# Reading a greasy strand with a charged rim: a nanobody against a DUF4258 protein

The target is a DUF4258 domain-containing protein from an unclassified Fibrobacter, and the chosen site poses a mixed chemical problem. Its strands offer oily and aromatic side chains, among them L31, L33, Y41 and I43. Around them sit positive charges, K26, R28, K32 and K58, with acidic D59 and D77 in nearby loops. A binder must cover grease without mishandling charge.

The structures here are computed models, and every statement about binding is a prediction drawn from them, not a measurement.

The target sequence: MNITDHAADQMKKRGFTAEMLGKLVKGRYWLKLSPQRKDRYLITGFVDGKWWTVVTEKDLYTMVTVRRAHASEIEGD

The starting nanobody: EVQLVESGGGVVQPGGSLRLSCVASRIGGRILGLAWYRQTPGNQRDWLATIISSGTTSYADSVKGRFTVSRDNAKNTVYLQMNSLRPEDTALYYCRDASGDYWGQGTLVTVSS

Co-folded model of the target and the binder:
Amino acid sequence: MNITDHAADQMKKRGFTAEMLGKLVKGRYWLKLSPQRKDRYLITGFVDGKWWTVVTEKDLYTMVTVRRAHASEIEGD
Amino acid sequence: EVQLVESGGGVVQPGGSLRLSCVASRIGGRILGLAWYRQTPGNQRDWLATIISSGTTSYADSVKGRFTVSRDNAKNTVYLQMNSLRPEDTALYYCRDASGDYWGQGTLVTVSS
């Protein structure tokens, strides 16, 4: 993934590492269009005991941010 | 493991059409999203189009209205239909999912008179 400066800052702030990103995208994940931002996609997976959501641009490759997953994101679909 | 093979490239005249294919599989799971890119020598890869399993699509402004991405879930295949081709569409075309670490070989499209 291409990690933006903002995404790198959020990774450091939230303790989400590049190794964890690799586990997330190579594991089982859910993918949907952001309900709030039509120019964003959400990739949600379970990594190191917690649910995380990676937010990307429309290319599925440019990481905009990362955060703990919302409950609706964990249910799949 | 994800296996991605691009095909369908070739030589066409300006104004022509091509249909690219990306055969994608994920052993032990379903493929949730695929994106198409292209690259010319000396330049970074440009994103063109995305399709996800729900059928949602996104397009770069440069190809909107000329390119259409679609999927055939029964064949685990994603297509890129390219119409009204121009010489500036000449590039190496790639498909990719979010899990990919490396770019494949791609499929070459040459648009020349």

Numbering runs sequentially along each chain, not by an antibody scheme. Each step is compared with the baseline, the best design so far.

## Step 1: S58E

Can a larger, acidic side chain serve at binder position 58? In the baseline, S58 in CDR2 hydrogen-bonds to the target's Y41 and packs against K58.

Prediction: the swap is predicted to bind much more weakly, so S58 stays. E58 keeps the Y41 bond and adds a salt bridge to the target's K58, yet Y37, T50 and T56 each lose a packing contact. Perhaps the bulkier side chain disturbs its neighbors; the new salt bridge evidently doesn't compensate.

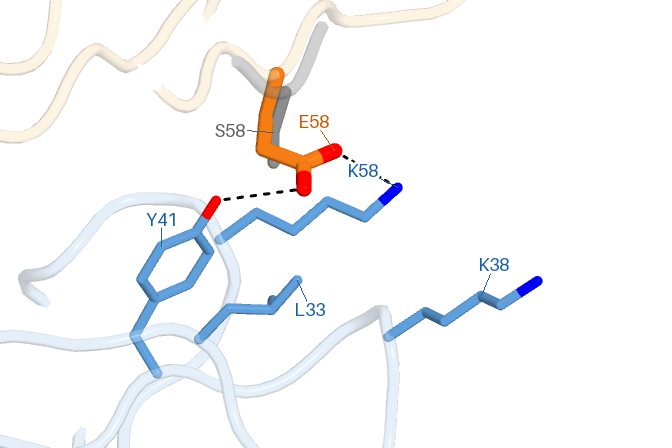
S58E in close-up, old side chain gray and new one orange, with the target's L33, K38, Y41 and K58 in blue. Here and below, any dashes link polar atoms that lie close in one sampled model; some don't hold up in repeat predictions, and the text doesn't count them.

## Step 2: I52Q

Does the middle of CDR2 need an oily residue? I52 packs on the target's L31, K32 and Y41, and the swap makes it a polar glutamine.

Prediction: this variant is expected to bind much more weakly, and I52 remains. The model finds no trustworthy placement, so Q52's contacts can't be read. A likely reason is that polar glutamine suits oily L31 less well than isoleucine does.

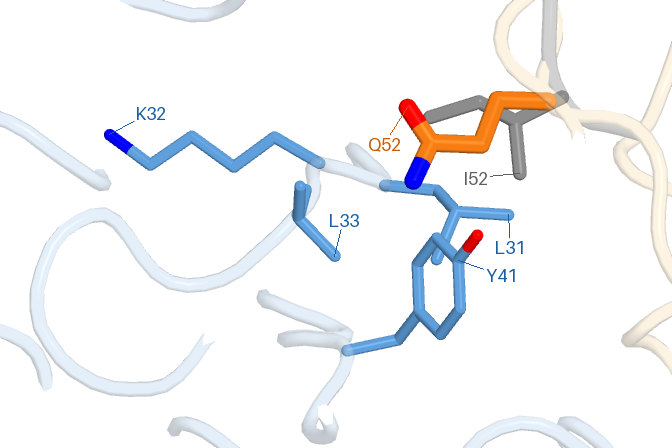
I52Q laid onto the earlier design's pose, near the target's L31, K32, L33 and Y41.

## Step 3: L32P

What happens when a flexible leucine in CDR1 becomes a compact proline? L32 packs on the target's Y29.

Prediction: the design is predicted to bind more tightly, and P32 joins the baseline. It still packs on Y29 and now reaches L31 too. The extra nonpolar contact probably helps.

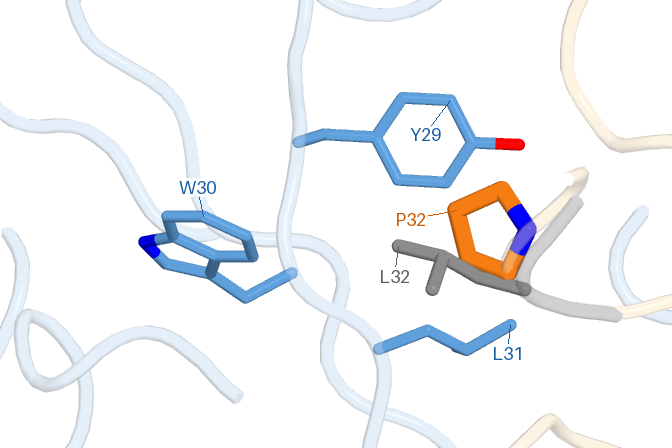
L32P in close-up, with the target's Y29, W30 and L31.

## Step 4: G28E, I52E, T56I

Can three swaps rebalance charge and grease across CDR1 and CDR2? The binder's G28 has no steady target contact, I52 packs on L31, K32 and Y41, and T56 packs on L33.

Prediction: the trio is predicted to bind more weakly and is dropped. E28 gains a backbone hydrogen bond to the target's R28, and E52 packs on K32 and L33 while bonding to L33's backbone. I56 holds no steady contact, and P32 loses L31. Giving up the oily I52 is a plausible cost, but the swaps came together, so none can be blamed alone.

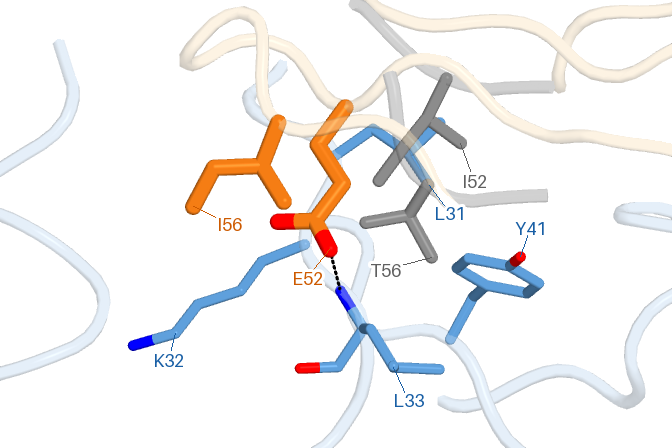
I52E and T56I in close-up, with the target's L31, K32, L33 and Y41.

## Step 5: R26G

Does the arginine at binder position 26 earn its place? R26 hydrogen-bonds to the backbone of the target's G27, and glycine removes that side chain altogether.

Prediction: binding is expected to be about the same, and the baseline keeps R26. G26 makes no steady target contact, so the lost bond probably contributed little.

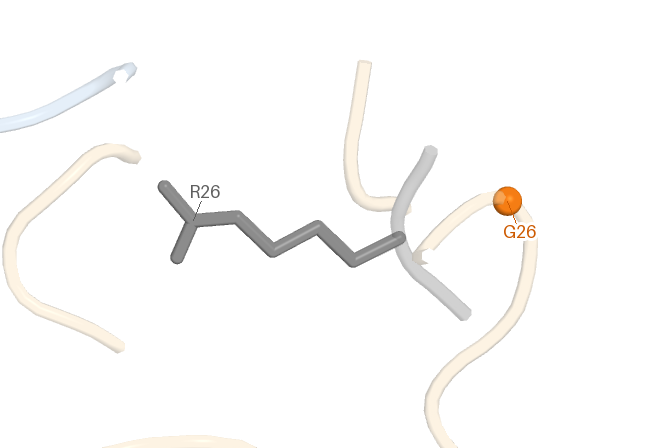
R26G, with the old binder laid onto the new pose and no target residue close enough to be drawn.

## Step 6: D101R

What if the charge at binder position 101 is reversed? D101 in CDR3 forms a salt bridge with the target's K26.

Prediction: the variant is predicted to bind more weakly, leaving D101 in place. R101 still packs on K26, but two positive charges now sit close together. Repulsion in place of attraction is the likely reason.

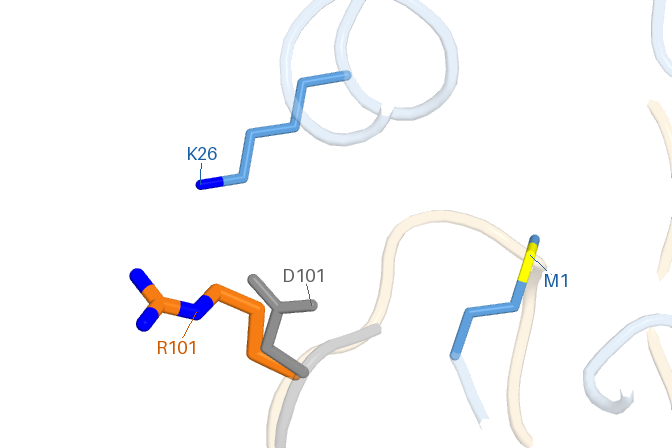
D101R in close-up, with the target's M1 and K26.

## Step 7: G33K, S58H, D101S

Can these three positions change at once? G33 only grazes the target's L31 and L60, S58 bonds to Y41 and packs on Y41 and K58, and D101 pairs with K26.

Prediction: the combination is expected to bind much more weakly, so all three swaps are discarded. The modelled pose is too uncertain to show what the new residues touch. Serine can't replace D101's negative charge, which may contribute, but the three effects can't be separated.

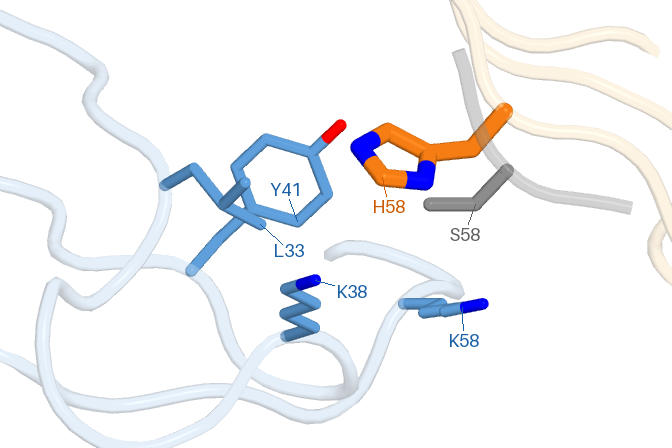
S58H in close-up, with the target's L33, K38, Y41 and K58.

## Step 8: S53R

Could a long, positive side chain find a partner from binder position 53? S53 comes only marginally near the target's D77.

Prediction: the swap is predicted to bind more tightly, and R53 enters the baseline. It forms a salt bridge with D77. Nearby, the binder's R30 now bonds to Y29's backbone and packs on W30, though it also sits close to the like-charged R28. Opposite charges meeting at D77 are the likely benefit.

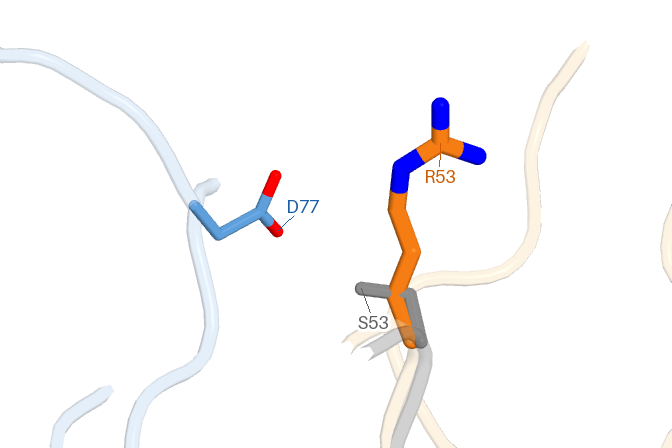
S53R in close-up, with the target's D77.

## Step 9: S58E, A98L, G100V

Does glutamate at position 58 fare differently alongside two larger CDR3 residues? S58 contacts Y41 and K58; A98 skims M1, V25, Y29, I43 and L60; G100 skims Y61.

Prediction: the trio is predicted to bind much more weakly and isn't kept. L98 packs on V25, Y29, I43 and L60, while V100 has no steady contact. E58 again gains its salt bridge to K58, and T50 and T56 again lose packing. S58E also did badly alone, making it a suspect, but the CDR3 swaps remain unjudged.

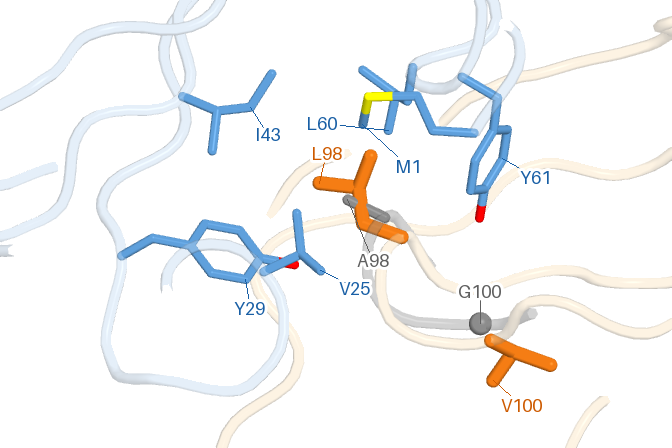
A98L and G100V in close-up, with the target's M1, V25, Y29, I43, L60 and Y61.

## Step 10: P32H, S58L, R96V

How much can change across all three loops together? P32 packs on the target's Y29 and L31, S58 bonds to Y41 and packs on Y41 and K58, and R96 packs on Y61.

Prediction: this version is expected to bind much more weakly, and the baseline is unchanged. Without a dependable pose, the new contacts are unknown. Leucine can't supply serine's side-chain hydrogen bond, one possible cost among three inseparable swaps.

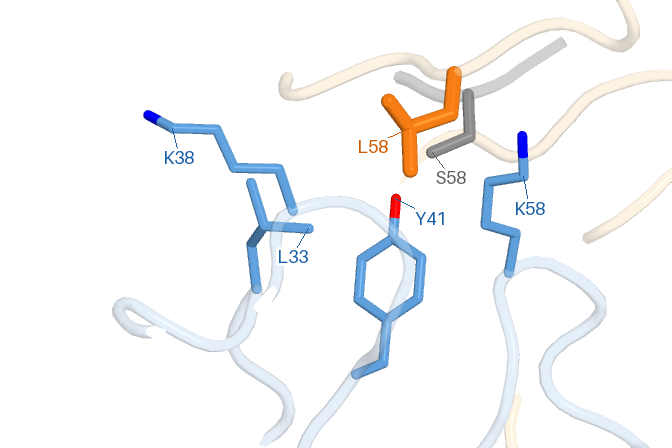
S58L in close-up, with the target's L33, K38, Y41 and K58.

## Step 11: D101R

Does the charge reversal at 101 behave differently now that R53 is present? D101 still pairs with the target's K26.

Prediction: it is again predicted to bind more weakly, and D101 is retained. R101 sits near K26 with like charge, this time without packing on it. Repulsion remains the simplest explanation.

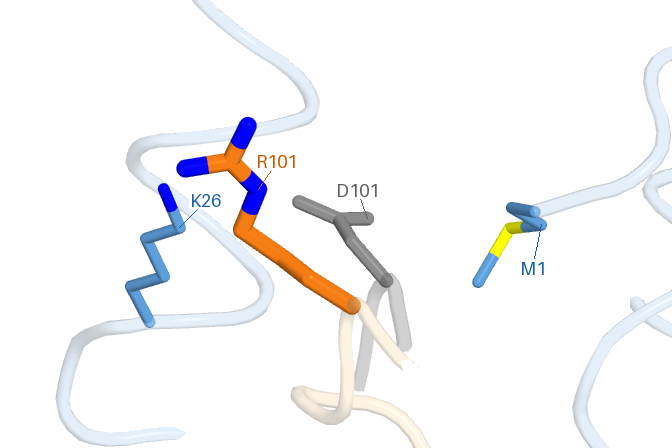
D101R in close-up on the updated baseline, with the target's M1 and K26.

## Step 12: R53T

Is a small, neutral residue enough at position 53? R53 holds a salt bridge with the target's D77.

Prediction: the threonine variant is predicted to bind more weakly, so R53 stays. T53 has no steady contact, and R30 loses both its bond to Y29's backbone and its packing on W30. Losing the charge that pairs with D77 probably matters.

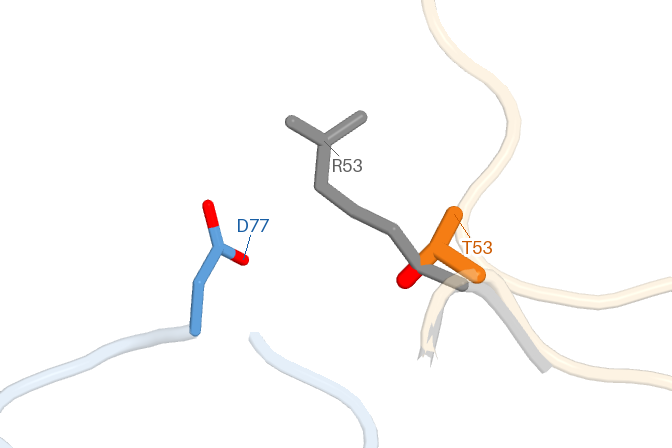
R53T in close-up, with the target's D77.

## Step 13: G33Q, Y59F, D101L

Can new side chains at 33 and 101 make up for what they replace? G33 grazes L31 and L60, Y59 grazes the target's K58, and D101 pairs with K26.

Prediction: the set is expected to bind much more weakly and is rejected. Q33 packs on L31, F59 still only grazes K58, and L101 merely skims K26. R30 also loses its contacts with Y29 and W30. Uncharged leucine can't keep the salt bridge, a likely part of the loss, though not separable from the rest.

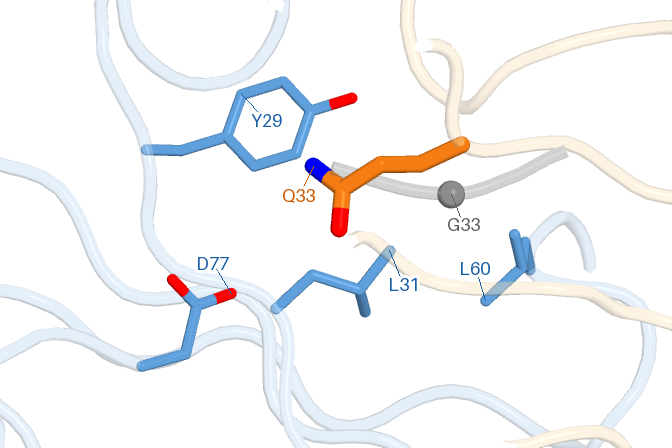
G33Q in close-up, with the target's Y29, L31, L60 and D77.

## Step 14: G29S, L34M, A98P

What might three modest changes do in CDR1 and CDR3? G29 has no steady target contact, L34 skims L60, and A98 skims M1, V25, Y29, I43 and L60.

Prediction: the trio is predicted to bind more tightly, and all three swaps are carried forward. P98 packs on V25, Y29 and I43; S29 still touches nothing steadily, and M34 still only skims L60. R96 gains a bond to Y61, and S99's backbone bonds to K26, though S99 stops packing on V25. Firmer nonpolar contact at P98 may help, but no single swap earns the credit.

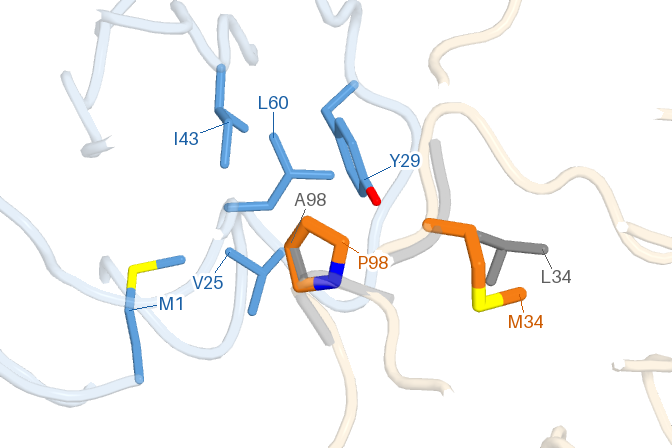
A98P and L34M in close-up, with the target's M1, V25, Y29, I43 and L60.

## Step 15: G33I, A35N, P98T

Will this region accept a different mix of size and polarity? G33 grazes L31 and L60, A35 grazes D59 and L60, and P98 packs on V25, Y29 and I43.

Prediction: the variant is expected to bind much more weakly, and none of its swaps survives. The model offers no reliable arrangement, so the contacts don't explain which change does the damage.

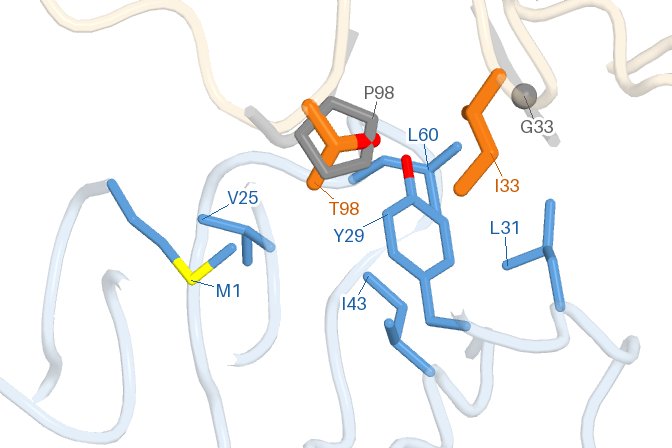
P98T and G33I in close-up, with the target's M1, V25, Y29, L31, I43 and L60.

## Step 16: I52T

Would a smaller, partly polar residue do at position 52? I52 packs on the target's L31, K32 and Y41.

Prediction: it is predicted to bind more weakly, so I52 holds. T52 still packs on L31 and Y41 but loses K32, and P32 loses L31. Less nonpolar surface is the likely reason.

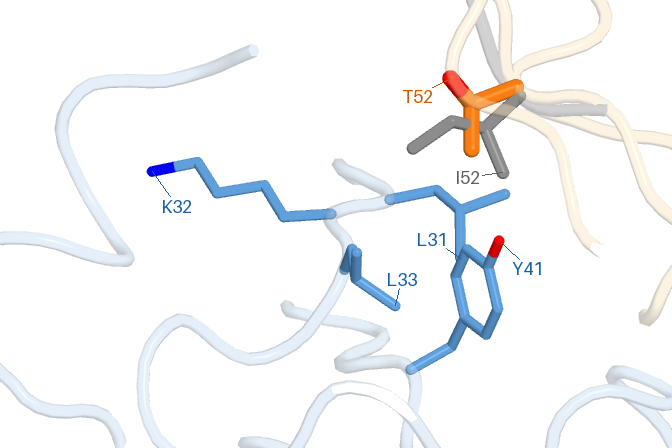
I52T in close-up, with the target's L31, K32, L33 and Y41.

## Step 17: P32M, S58W, P98E

Can both prolines and S58 be replaced together? P32 packs on Y29 and L31, S58 contacts Y41 and K58, and P98 packs on V25, Y29 and I43.

Prediction: the combination is predicted to bind much more weakly and goes no further. No believable pose emerges. Placing a charged glutamate where P98 met oily V25 and I43 may hurt, but the other swaps could be responsible too.

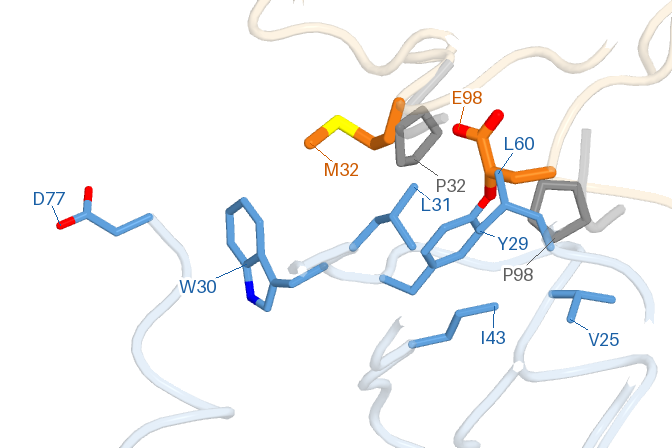
P98E and P32M in close-up, with the target's V25, Y29, W30, L31, I43, L60 and D77.

## Step 18: S99I

Is more grease useful at position 99? S99 packs on the target's K26 and bonds to it through its backbone.

Prediction: binding is expected to be about the same, so S99 is kept. I99 packs on V25, Y29, L31, I43 and L60, but the K26 contacts go, and R30 loses Y29, W30 and a salt bridge with D77. The gains and losses may roughly cancel.

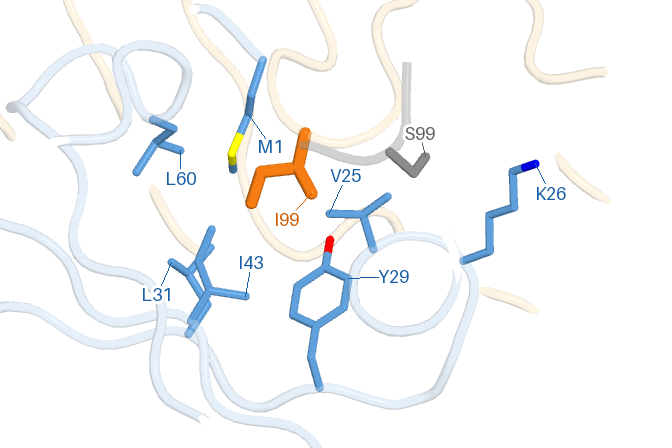
S99I in close-up, with the target's M1, V25, K26, Y29, L31, I43 and L60.

## Step 19: G33R, I52E, S99W

Can the site take two charges and a large aromatic ring? G33 grazes L31 and L60, I52 packs on L31, K32 and Y41, and S99 contacts K26.

Prediction: this trio is predicted to bind much more weakly, and the baseline stands. The pose is unresolved. Charged E52 is a poor match for L31, a possible contributor, but the swaps can't be disentangled.

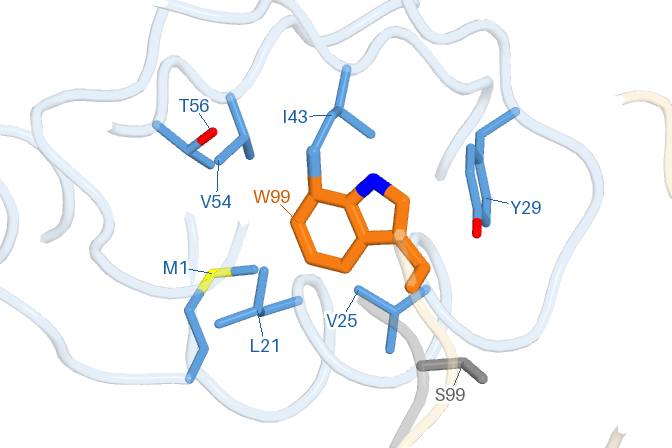
S99W in close-up, with the target's M1, L21, V25, Y29, I43, V54 and T56.

## The final design

The best design is the baseline from step 14, carrying G29S, L32P, L34M, S53R and A98P. It is predicted to bind much more tightly than the start, with a confidently modelled interface.

The final nanobody: EVQLVESGGGVVQPGGSLRLSCVASRIGSRIPGMAWYRQTPGNQRDWLATIIRSGTTSYADSVKGRFTVSRDNAKNTVYLQMNSLRPEDTALYYCRDPSGDYWGQGTLVTVSS

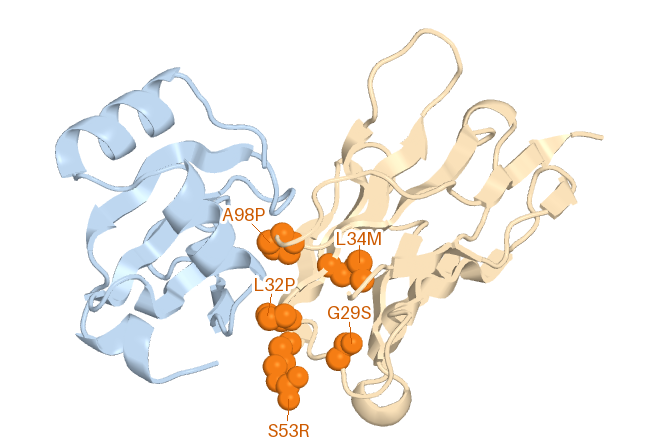
The whole final complex, target pale blue and binder pale orange, with side chains that differ from the start as orange spheres.

## What this target wants from a binder

The predictions favor an oily residue at 52, facing L31, K32 and Y41. Isoleucine outranks glutamine and threonine in single swaps, and both combinations containing glutamate also fall behind. Proline at 32 suits Y29 and L31; histidine and methionine there were tried only in losing combinations. Proline at 98 looks promising against V25, Y29 and I43, but it arrived with two other swaps.

Charge should be matched to its partner. The predictions favor a positive side chain at 53 for D77, supported by swaps in both directions, and a negative one at 101 for K26. Arginine at 101 loses twice on its own. At 58, small, polar serine is the safest choice: glutamate loses alone despite gaining a salt bridge, while histidine, leucine and tryptophan appear only in losing groups.

Some positions are less clear. Glycine at 33 seems worth keeping, since every set replacing it does much worse, though never in isolation. Position 26 tolerates losing its arginine, and position 99 accepts serine or isoleucine about equally. The broader caution is to avoid putting polarity against the oily strand or like charge beside K26, and not to assume that one added contact makes a better binder.